# Mutating a minibinder against a Kyanoviridae tRNA ligase phosphodiesterase domain-containing protein

Target sequence: MKGILWLALNSPTFPVECIYNPVQHLHVTLEYGVNYESCDFLIGRKVEVIAVANCWNDKVQALQVNLPPEYAAICNNVHPHMTISTADNVRPVESNNMLSGEYNELTVQIVMQTTVDFITLMK

Starting binder, 65 residues: GRRRPEYYTREEALAMARDFARRMLEAAAADPNMRAEIKIEERPEGVAIEVETNDSRIIVRYPLQ

A model of the two together, with the target as the first chain:
Amino acid sequence: MKGILWLALNSPTFPVECIYNPVQHLHVTLEYGVNYESCDFLIGRKVEVIAVANCWNDKVQALQVNLPPEYAAICNNVHPHMTISTADNVRPVESNNMLSGEYNELTVQIVMQTTVDFITLMK
Amino acid sequence: GRRRPEYYTREEALAMARDFARRMLEAAAADPNMRAEIKIEERPEGVAIEVETNDSRIIVRYPLQ
């Protein structure tokens, strides 16, 4: 069974102001297109994630995050991030492109307890 | 462009912490299955807020000028 392995933040609101439309399912993607059986031992674990930058362009707003070493090692993104808002008609993948661009380092330290989750891709 | 973020006055840090706390309390009031516990701590070096629900925990630290 193929799916998306991610770190979910199950919070109704967030301390950083959204520039665009707020995202409903706050998360940090670790791996896209992974087999459930290869990662099921991780599901349900609590993972501390630290936001270090608020980044945006004309399409998306995302927080750059630091992950614990064992999760950084399995994360496929060079710049792990949590998308928090998107402009109208923007595809989720657009966040990967913007984190090589402009950003503001956060003076505030934001520590988030996330939970490892697996999202099944429909077949 | 990299920019360095500005540090906060105590008044700014408290206002931001109280705003986040208010939004969390409003969300908890709207959802009978959610509980929220909020702690705000003032120290000479900064203001911190910890928000804990049944499903998550968020800690924000505002460093002072």

The site on this protein, from an unclassified Kyanoviridae virus, had two main parts: a strand running through Gln109, Val111 and Gln113, and a loop from Leu9 to Pro15. The starting binder paired its third strand with the target strand through backbone hydrogen bonds and laid its first helix against the loop. Every structure and outcome here was computed, and none was measured.

## Glu6 to Asp and Tyr7 to Arg

In the binder's N-terminal loop, Glu6 made a backbone hydrogen bond to target Thr107, which Tyr7 only grazed. The predicted effect of mutating both was to leave binding about as it was, so the starting design remained the running best. Asp6 kept the bond and Arg7 stayed peripheral, suggesting that little depended on either side chain.

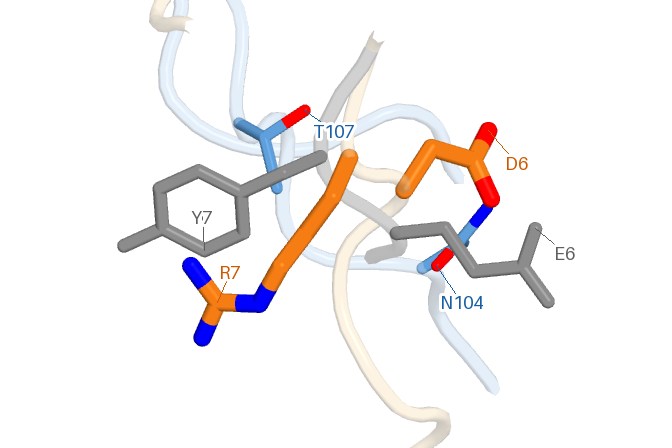
Glu6 to Asp and Tyr7 to Arg near target Asn104 and Thr107, with old side chains in gray, new ones in orange and target residues in blue. The close-ups each come from a single predicted structure, whose polar contacts are dashed; only those that persist from model to model count as bonds in the text.

## Ile59 to Tyr and Val60 to Leu

On the binder's third strand, Ile59 paired its backbone with target Val111, while Val60 rested against target Pro15, Val108 and Ile110. With these mutations, the target was predicted to be held far more weakly, and they were dropped. The mutant had no reliable placement to inspect. Losing two neighboring beta-branched residues, which favor strands, may have unsettled the pairing.

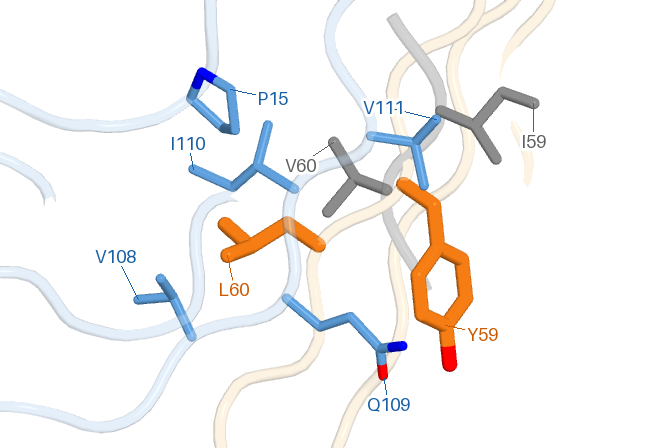
Ile59 to Tyr and Val60 to Leu, with target Pro15 and Val108 through Val111.

## Arg3 to His

Binder Arg3, in the N-terminal loop, brushed target Tyr103 and Asn104. For the His mutant, the computed association was on par with the running best, which stayed unchanged. His3 lay against target Trp56 and Asn104, but contact this far out on the tail apparently added little.

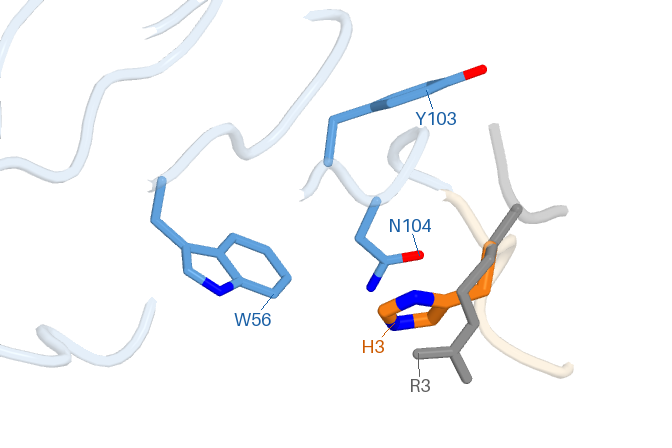
Arg3 to His beside target Trp56, Tyr103 and Asn104.

## Glu6 to Gly and Phe20 to Trp

Binder Glu6 had its backbone bond to target Thr107, and Phe20, in the first helix, covered target Thr13, Phe14 and Pro15. The mutant outperformed the running best in predicted binding and replaced it.

Trp20 stayed against Phe14 and Pro15 and hydrogen bonded to Thr13, while binder Arg23 lost its own bond to that threonine. Gly6 hardly reached Thr107, which now bonded to binder Tyr8. An indole offers both a broad face and a hydrogen bond donor, which plausibly suits this partly polar loop, though neither mutation was tested alone.

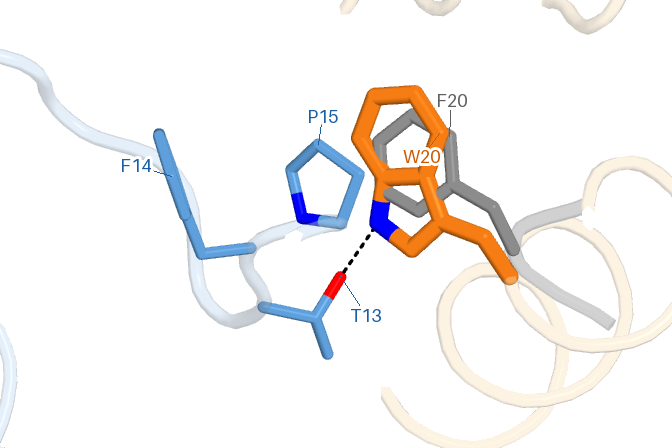
Phe20 to Trp against target Thr13, Phe14 and Pro15.

## Ala48 to Ile and Arg61 to Glu

Binder Ala48, in the second strand, had no lasting contact with the target. Arg61, in the third, paired backbones with target Gln109, lay against it and made a further hydrogen bond to it. In the predictions this mutant looked like a better binder, and it became the running best.

Glu61 kept the pairing and packing without the extra bond, Ile48 remained off the interface, and binder Tyr8 let go of target Thr107 and Val108. The contacts do not explain the gain. Ile may have steadied the binder's sheet, but the credit cannot be divided.

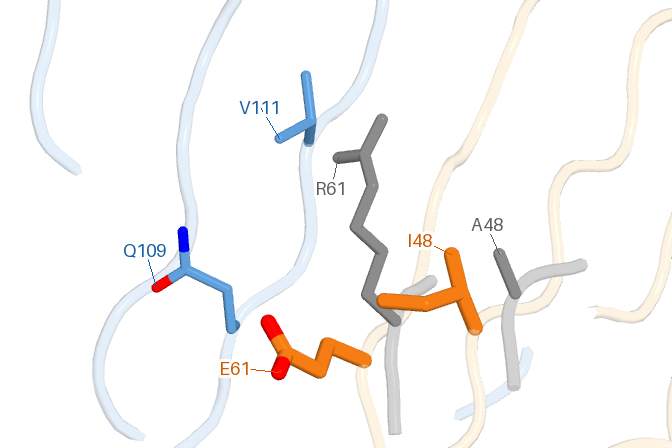
Ala48 to Ile and Arg61 to Glu, with target Gln109 and Val111.

## Arg57 to Asn

Binder Arg57, early in the third strand, paired its backbone with target Gln113 and, in this model, formed a salt bridge with target Glu48. With Asn in place, the binder was predicted to fall far short of the running best, and the mutation was discarded.

Asn57 made no steady contact, and the binder shifted. Its Gly6 bonded to target Glu105 and Thr107, while Met24 and Ala27 left target Pro12 and Ser56 lost its bond to target Asn10. Asn lacks Arg's reach and charge and is a poorer strand former, so this end of the pairing probably came loose.

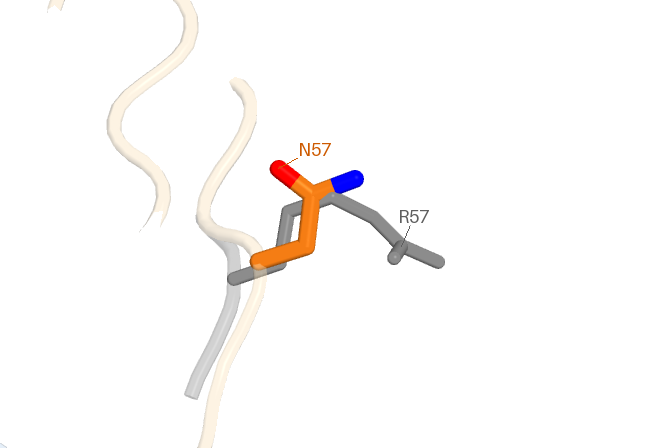
Arg57 to Asn, with the old binder laid onto the new pose and no target residue close enough to draw.

## Ile59 to Arg

Binder Ile59 met target Val111 through backbone hydrogen bonding. Swapping it for Arg left computed binding essentially as it was, and Ile was retained. Arg59 made the same pairing, which suggests that this position works mainly through its backbone and does not require beta branching. That casts more suspicion on Val60 to Leu in the earlier pair, without clearing Tyr59.

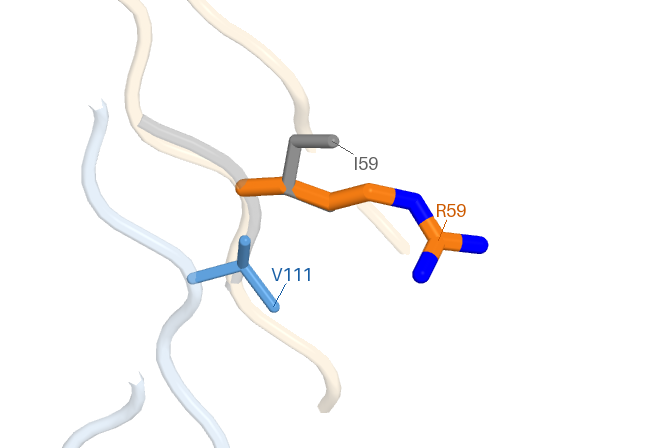
Ile59 to Arg opposite target Val111.

## Pro5 to Leu and Ala27 to Ile

Binder Pro5, in the N-terminal loop, had no steady partner at this stage, and Ala27, in the first helix, sat against target Pro12. Adopting both mutations was predicted to give a far weaker hold on the target, so neither was kept.

Leu5 touched target Trp56, Asn104 and Leu106 and paired backbones with Glu105, while Ile27 reached Thr13 as well as Pro12. These added contacts do not account for the loss. Ile may have crowded the target loop, or removing Pro may have altered the tail unfavorably.

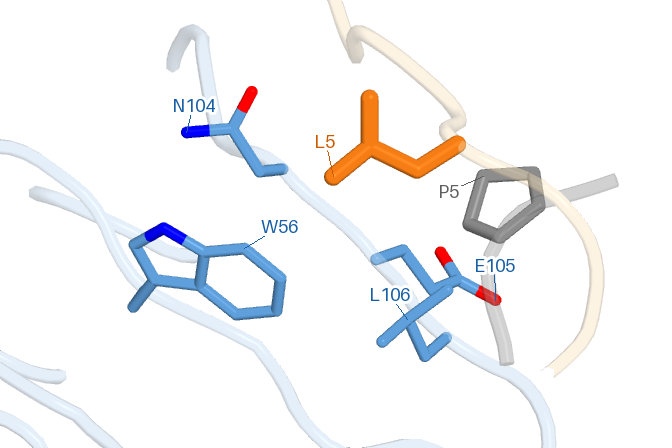
Pro5 to Leu, with the old binder laid onto the new pose, near target Trp56, Asn104, Glu105 and Leu106.

## Gly46 to Ala

Binder Gly46, in the second strand, made no persistent contact with the target. For the Ala mutant, the modelled association was favored over the running best, and the mutation was carried forward. Ala46 made no lasting contact either, so the benefit was presumably indirect. Ala restricts the backbone more than Gly and may have firmed up the fold.

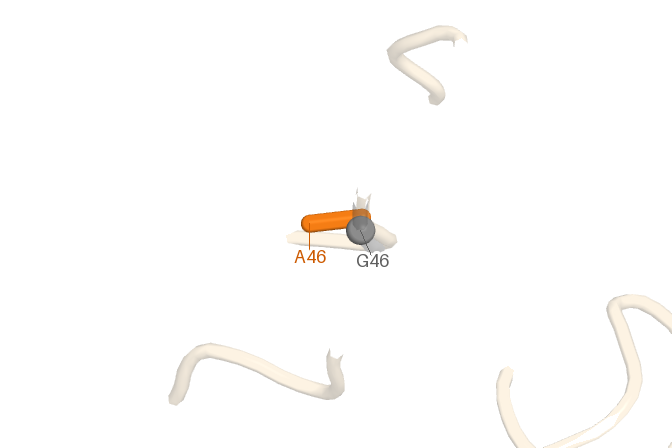
Gly46 to Ala, with no target residue near enough to draw.

## Pro5 to Asp and Ile58 to Leu

Binder Pro5 now skimmed target Leu106, while Ile58, in the third strand, nestled against target Leu9 and Phe14. This mutant greatly underperformed the running best in predicted binding and was set aside.

Asp5 sat near the like charge of target Glu105. Leu58 lost the hydrophobic contacts and only brushed target Val111 and Gln113. Either repulsion or the different branching of Leu could have been responsible.

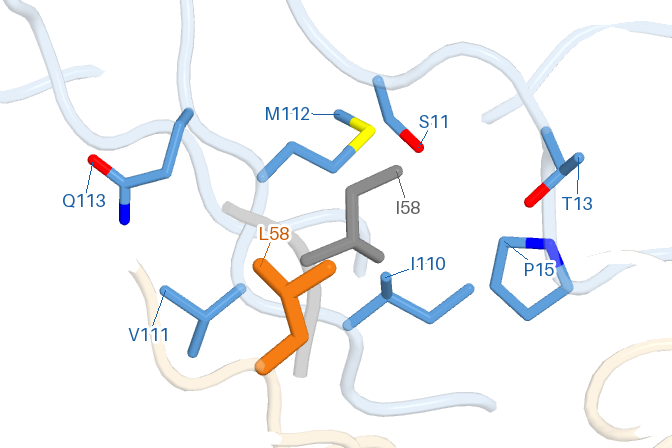
Ile58 to Leu, with target residues including Pro15, Val111, Met112 and Gln113.

## Arg57 to Ser and Ile58 to Leu

These binder neighbors supplied the backbone pairing with target Gln113 and the contact with target Leu9 and Phe14, respectively. The mutant looked like a far worse binder in the predictions and was not kept.

Ser57 had no steady partner, and Leu58 just grazed target Val111. The binder shifted much as it had with Asn57: its tail engaged target Glu105 and Thr107, while Met24, Ala27 and Met34 left target Pro12. A short polar residue at 57 may again have loosened the strand, though Leu58 could also have contributed.

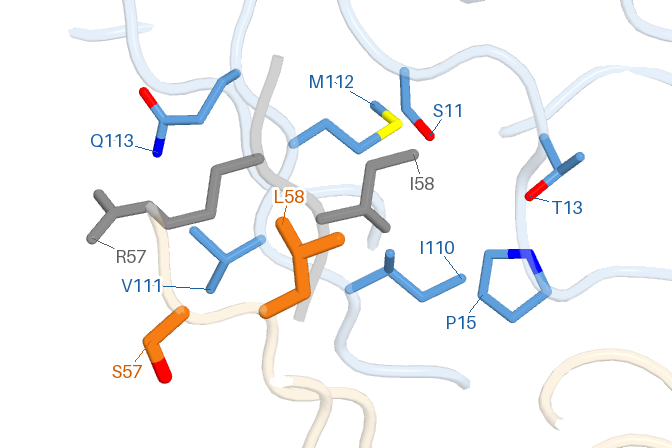
Arg57 to Ser and Ile58 to Leu, with target Ser11, Thr13, Pro15 and Ile110 through Gln113.

## Met24 to Leu and Val60 to Ile

Binder Met24, in the first helix, lay over target Pro12 and Thr13, and Val60 touched target Pro15 and Ile110. With both mutations in place, the binder was computed to trail the running best by a wide margin, and they were dropped.

Ile60 kept Val's partners, but Leu24 scarcely reached the loop. The long, flexible Met may fit there better than branched Leu, although crowding from the larger Ile60 cannot be excluded.

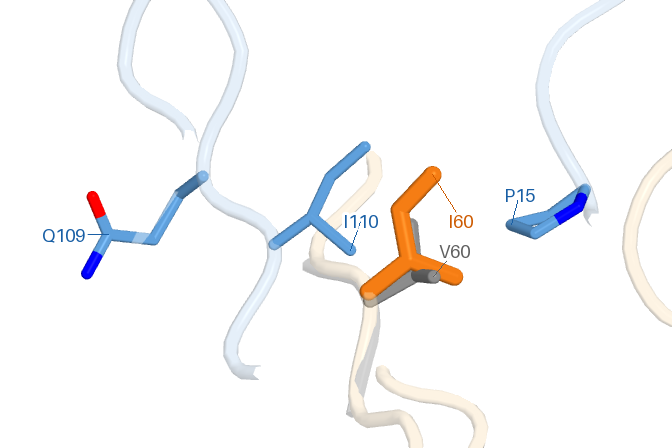
Val60 to Ile beside target Pro15, Gln109 and Ile110.

## Arg57 to Tyr and Glu61 to Lys

Binder Arg57 and Glu61 paired backbones with target Gln113 and Gln109, respectively, and Glu61 also leaned on its partner. The predicted effect of this pair was to weaken binding, so the running best stood.

Tyr57 kept the pairing, lay against target Glu48 and Gln113, and hydrogen bonded to Glu48. Lys61 kept only its backbone pairing, while binder Tyr8 returned to target Thr107 and Val108. The intact strand may explain why the loss was milder than with Asn57 or Ser57. Its cause could lie at either position.

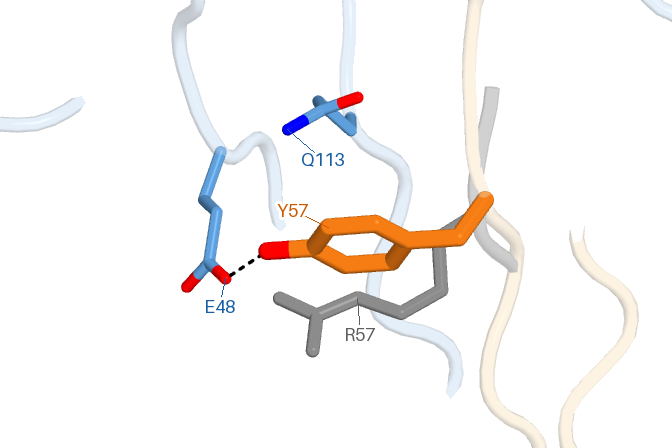
Arg57 to Tyr next to target Glu48 and Gln113.

## Arg57 to Leu and Tyr62 to Asp

Binder Arg57 paired with target Gln113, and Tyr62, further along the strand, lightly touched target Pro15. With these mutations, the target was expected to be held far more weakly, and both were discarded. No trustworthy pose emerged. Leu cannot bond to target Glu48 through its side chain, and Asp is a poor strand former, so either might have contributed.

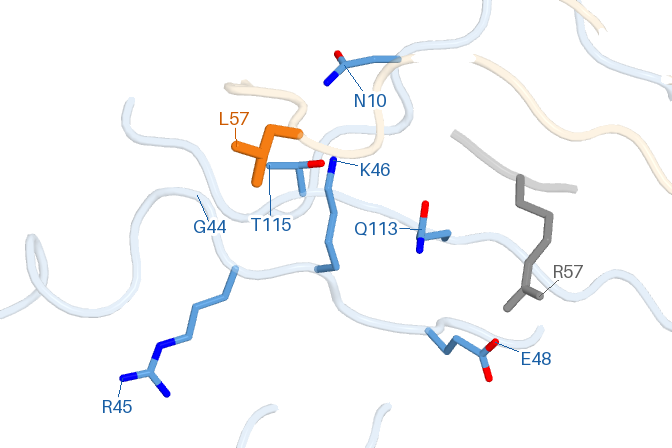
Arg57 to Leu, with the mutant laid onto the earlier design's pose, near target residues including Lys46, Glu48 and Gln113.

## Arg23 to Lys

Binder Arg23, in the first helix, hydrogen bonded to the backbone of target Phe14. For the Lys mutant, predicted association was level with the running best, and Arg stayed. Lys23 lost the bond and only skimmed target Thr13, so that bond was probably dispensable.

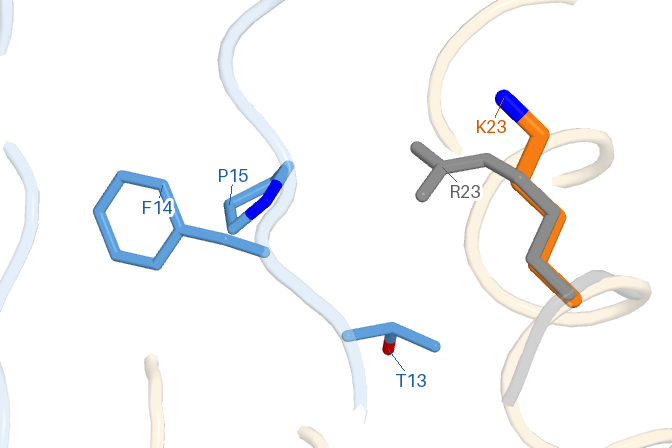
Arg23 to Lys near target Thr13, Phe14 and Pro15.

## Ile58 to Val and Val60 to Leu

Binder Ile58 contacted target Leu9 and Phe14, and Val60 contacted target Pro15 and Ile110. This mutant fell far below the running best in computed binding and was rejected. It could not be placed with confidence. Shrinking one side chain while enlarging the other may have spoiled a close hydrophobic fit.

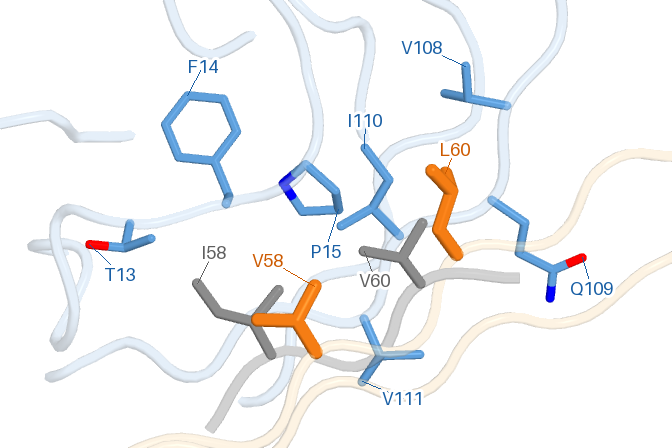
Ile58 to Val and Val60 to Leu, with target Thr13 through Pro15 and Val108 through Val111.

## Asp55 to Glu

Binder Asp55, in the loop before the third strand, made glancing contact with target Asn10, Lys46 and Thr115. The Glu mutant looked like neither a better nor a worse binder in the predictions and was not adopted. Glu55 rested against Asn10, but the extra length apparently bought little at this edge of the site.

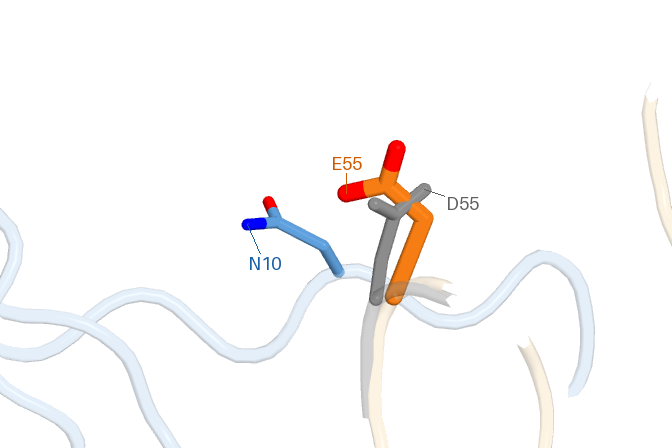
Asp55 to Glu beside target Asn10.

## What this target wants from a binder

The best design carried Glu6 to Gly, Phe20 to Trp, Gly46 to Ala, Ala48 to Ile and Arg61 to Glu. It was predicted to bind far better than the start, with a confidently modelled interface.

Final binder: GRRRPGYYTREEALAMARDWARRMLEAAAADPNMRAEIKIEERPEAVIIEVETNDSRIIVEYPLQ

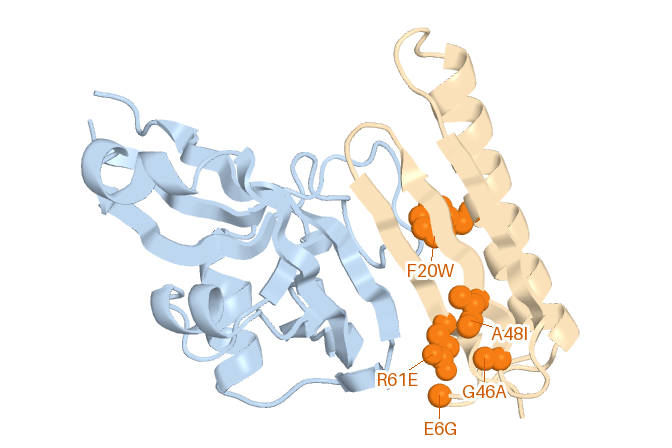
The final complex, with the target pale blue, the binder pale orange and side chains that differ from the start as orange spheres.

The predictions favored a binder strand whose residues 57, 59 and 61 paired backbones with target Gln113, Val111 and Gln109. Arg was preferred at 57, either Ile or Arg served at 59, and Glu at 61 came with an improved pair. Between them, Ile58 met target Leu9 and Phe14, and Val60 met Pro15 and Ile110. Every mutant altering either fared far worse, although each carried a second mutation.

Over the target loop, the favored design placed Trp20 on Thr13, Phe14 and Pro15, gathered Met24, Ala27 and Met34 around Pro12, and bonded Ser56 to the Asn10 backbone. Away from the interface, Ala was favored over Gly at binder position 46, while the conservative swaps at 23 and 55 made little difference.

The predictions argued against short polar residues at binder position 57 and, less certainly, against reshaping the hydrophobic side chains at 24, 27, 58 and 60 or replacing Pro5. They gave no reward for extra tail contacts, which never made up for a loosened hold on the target's strand and loop.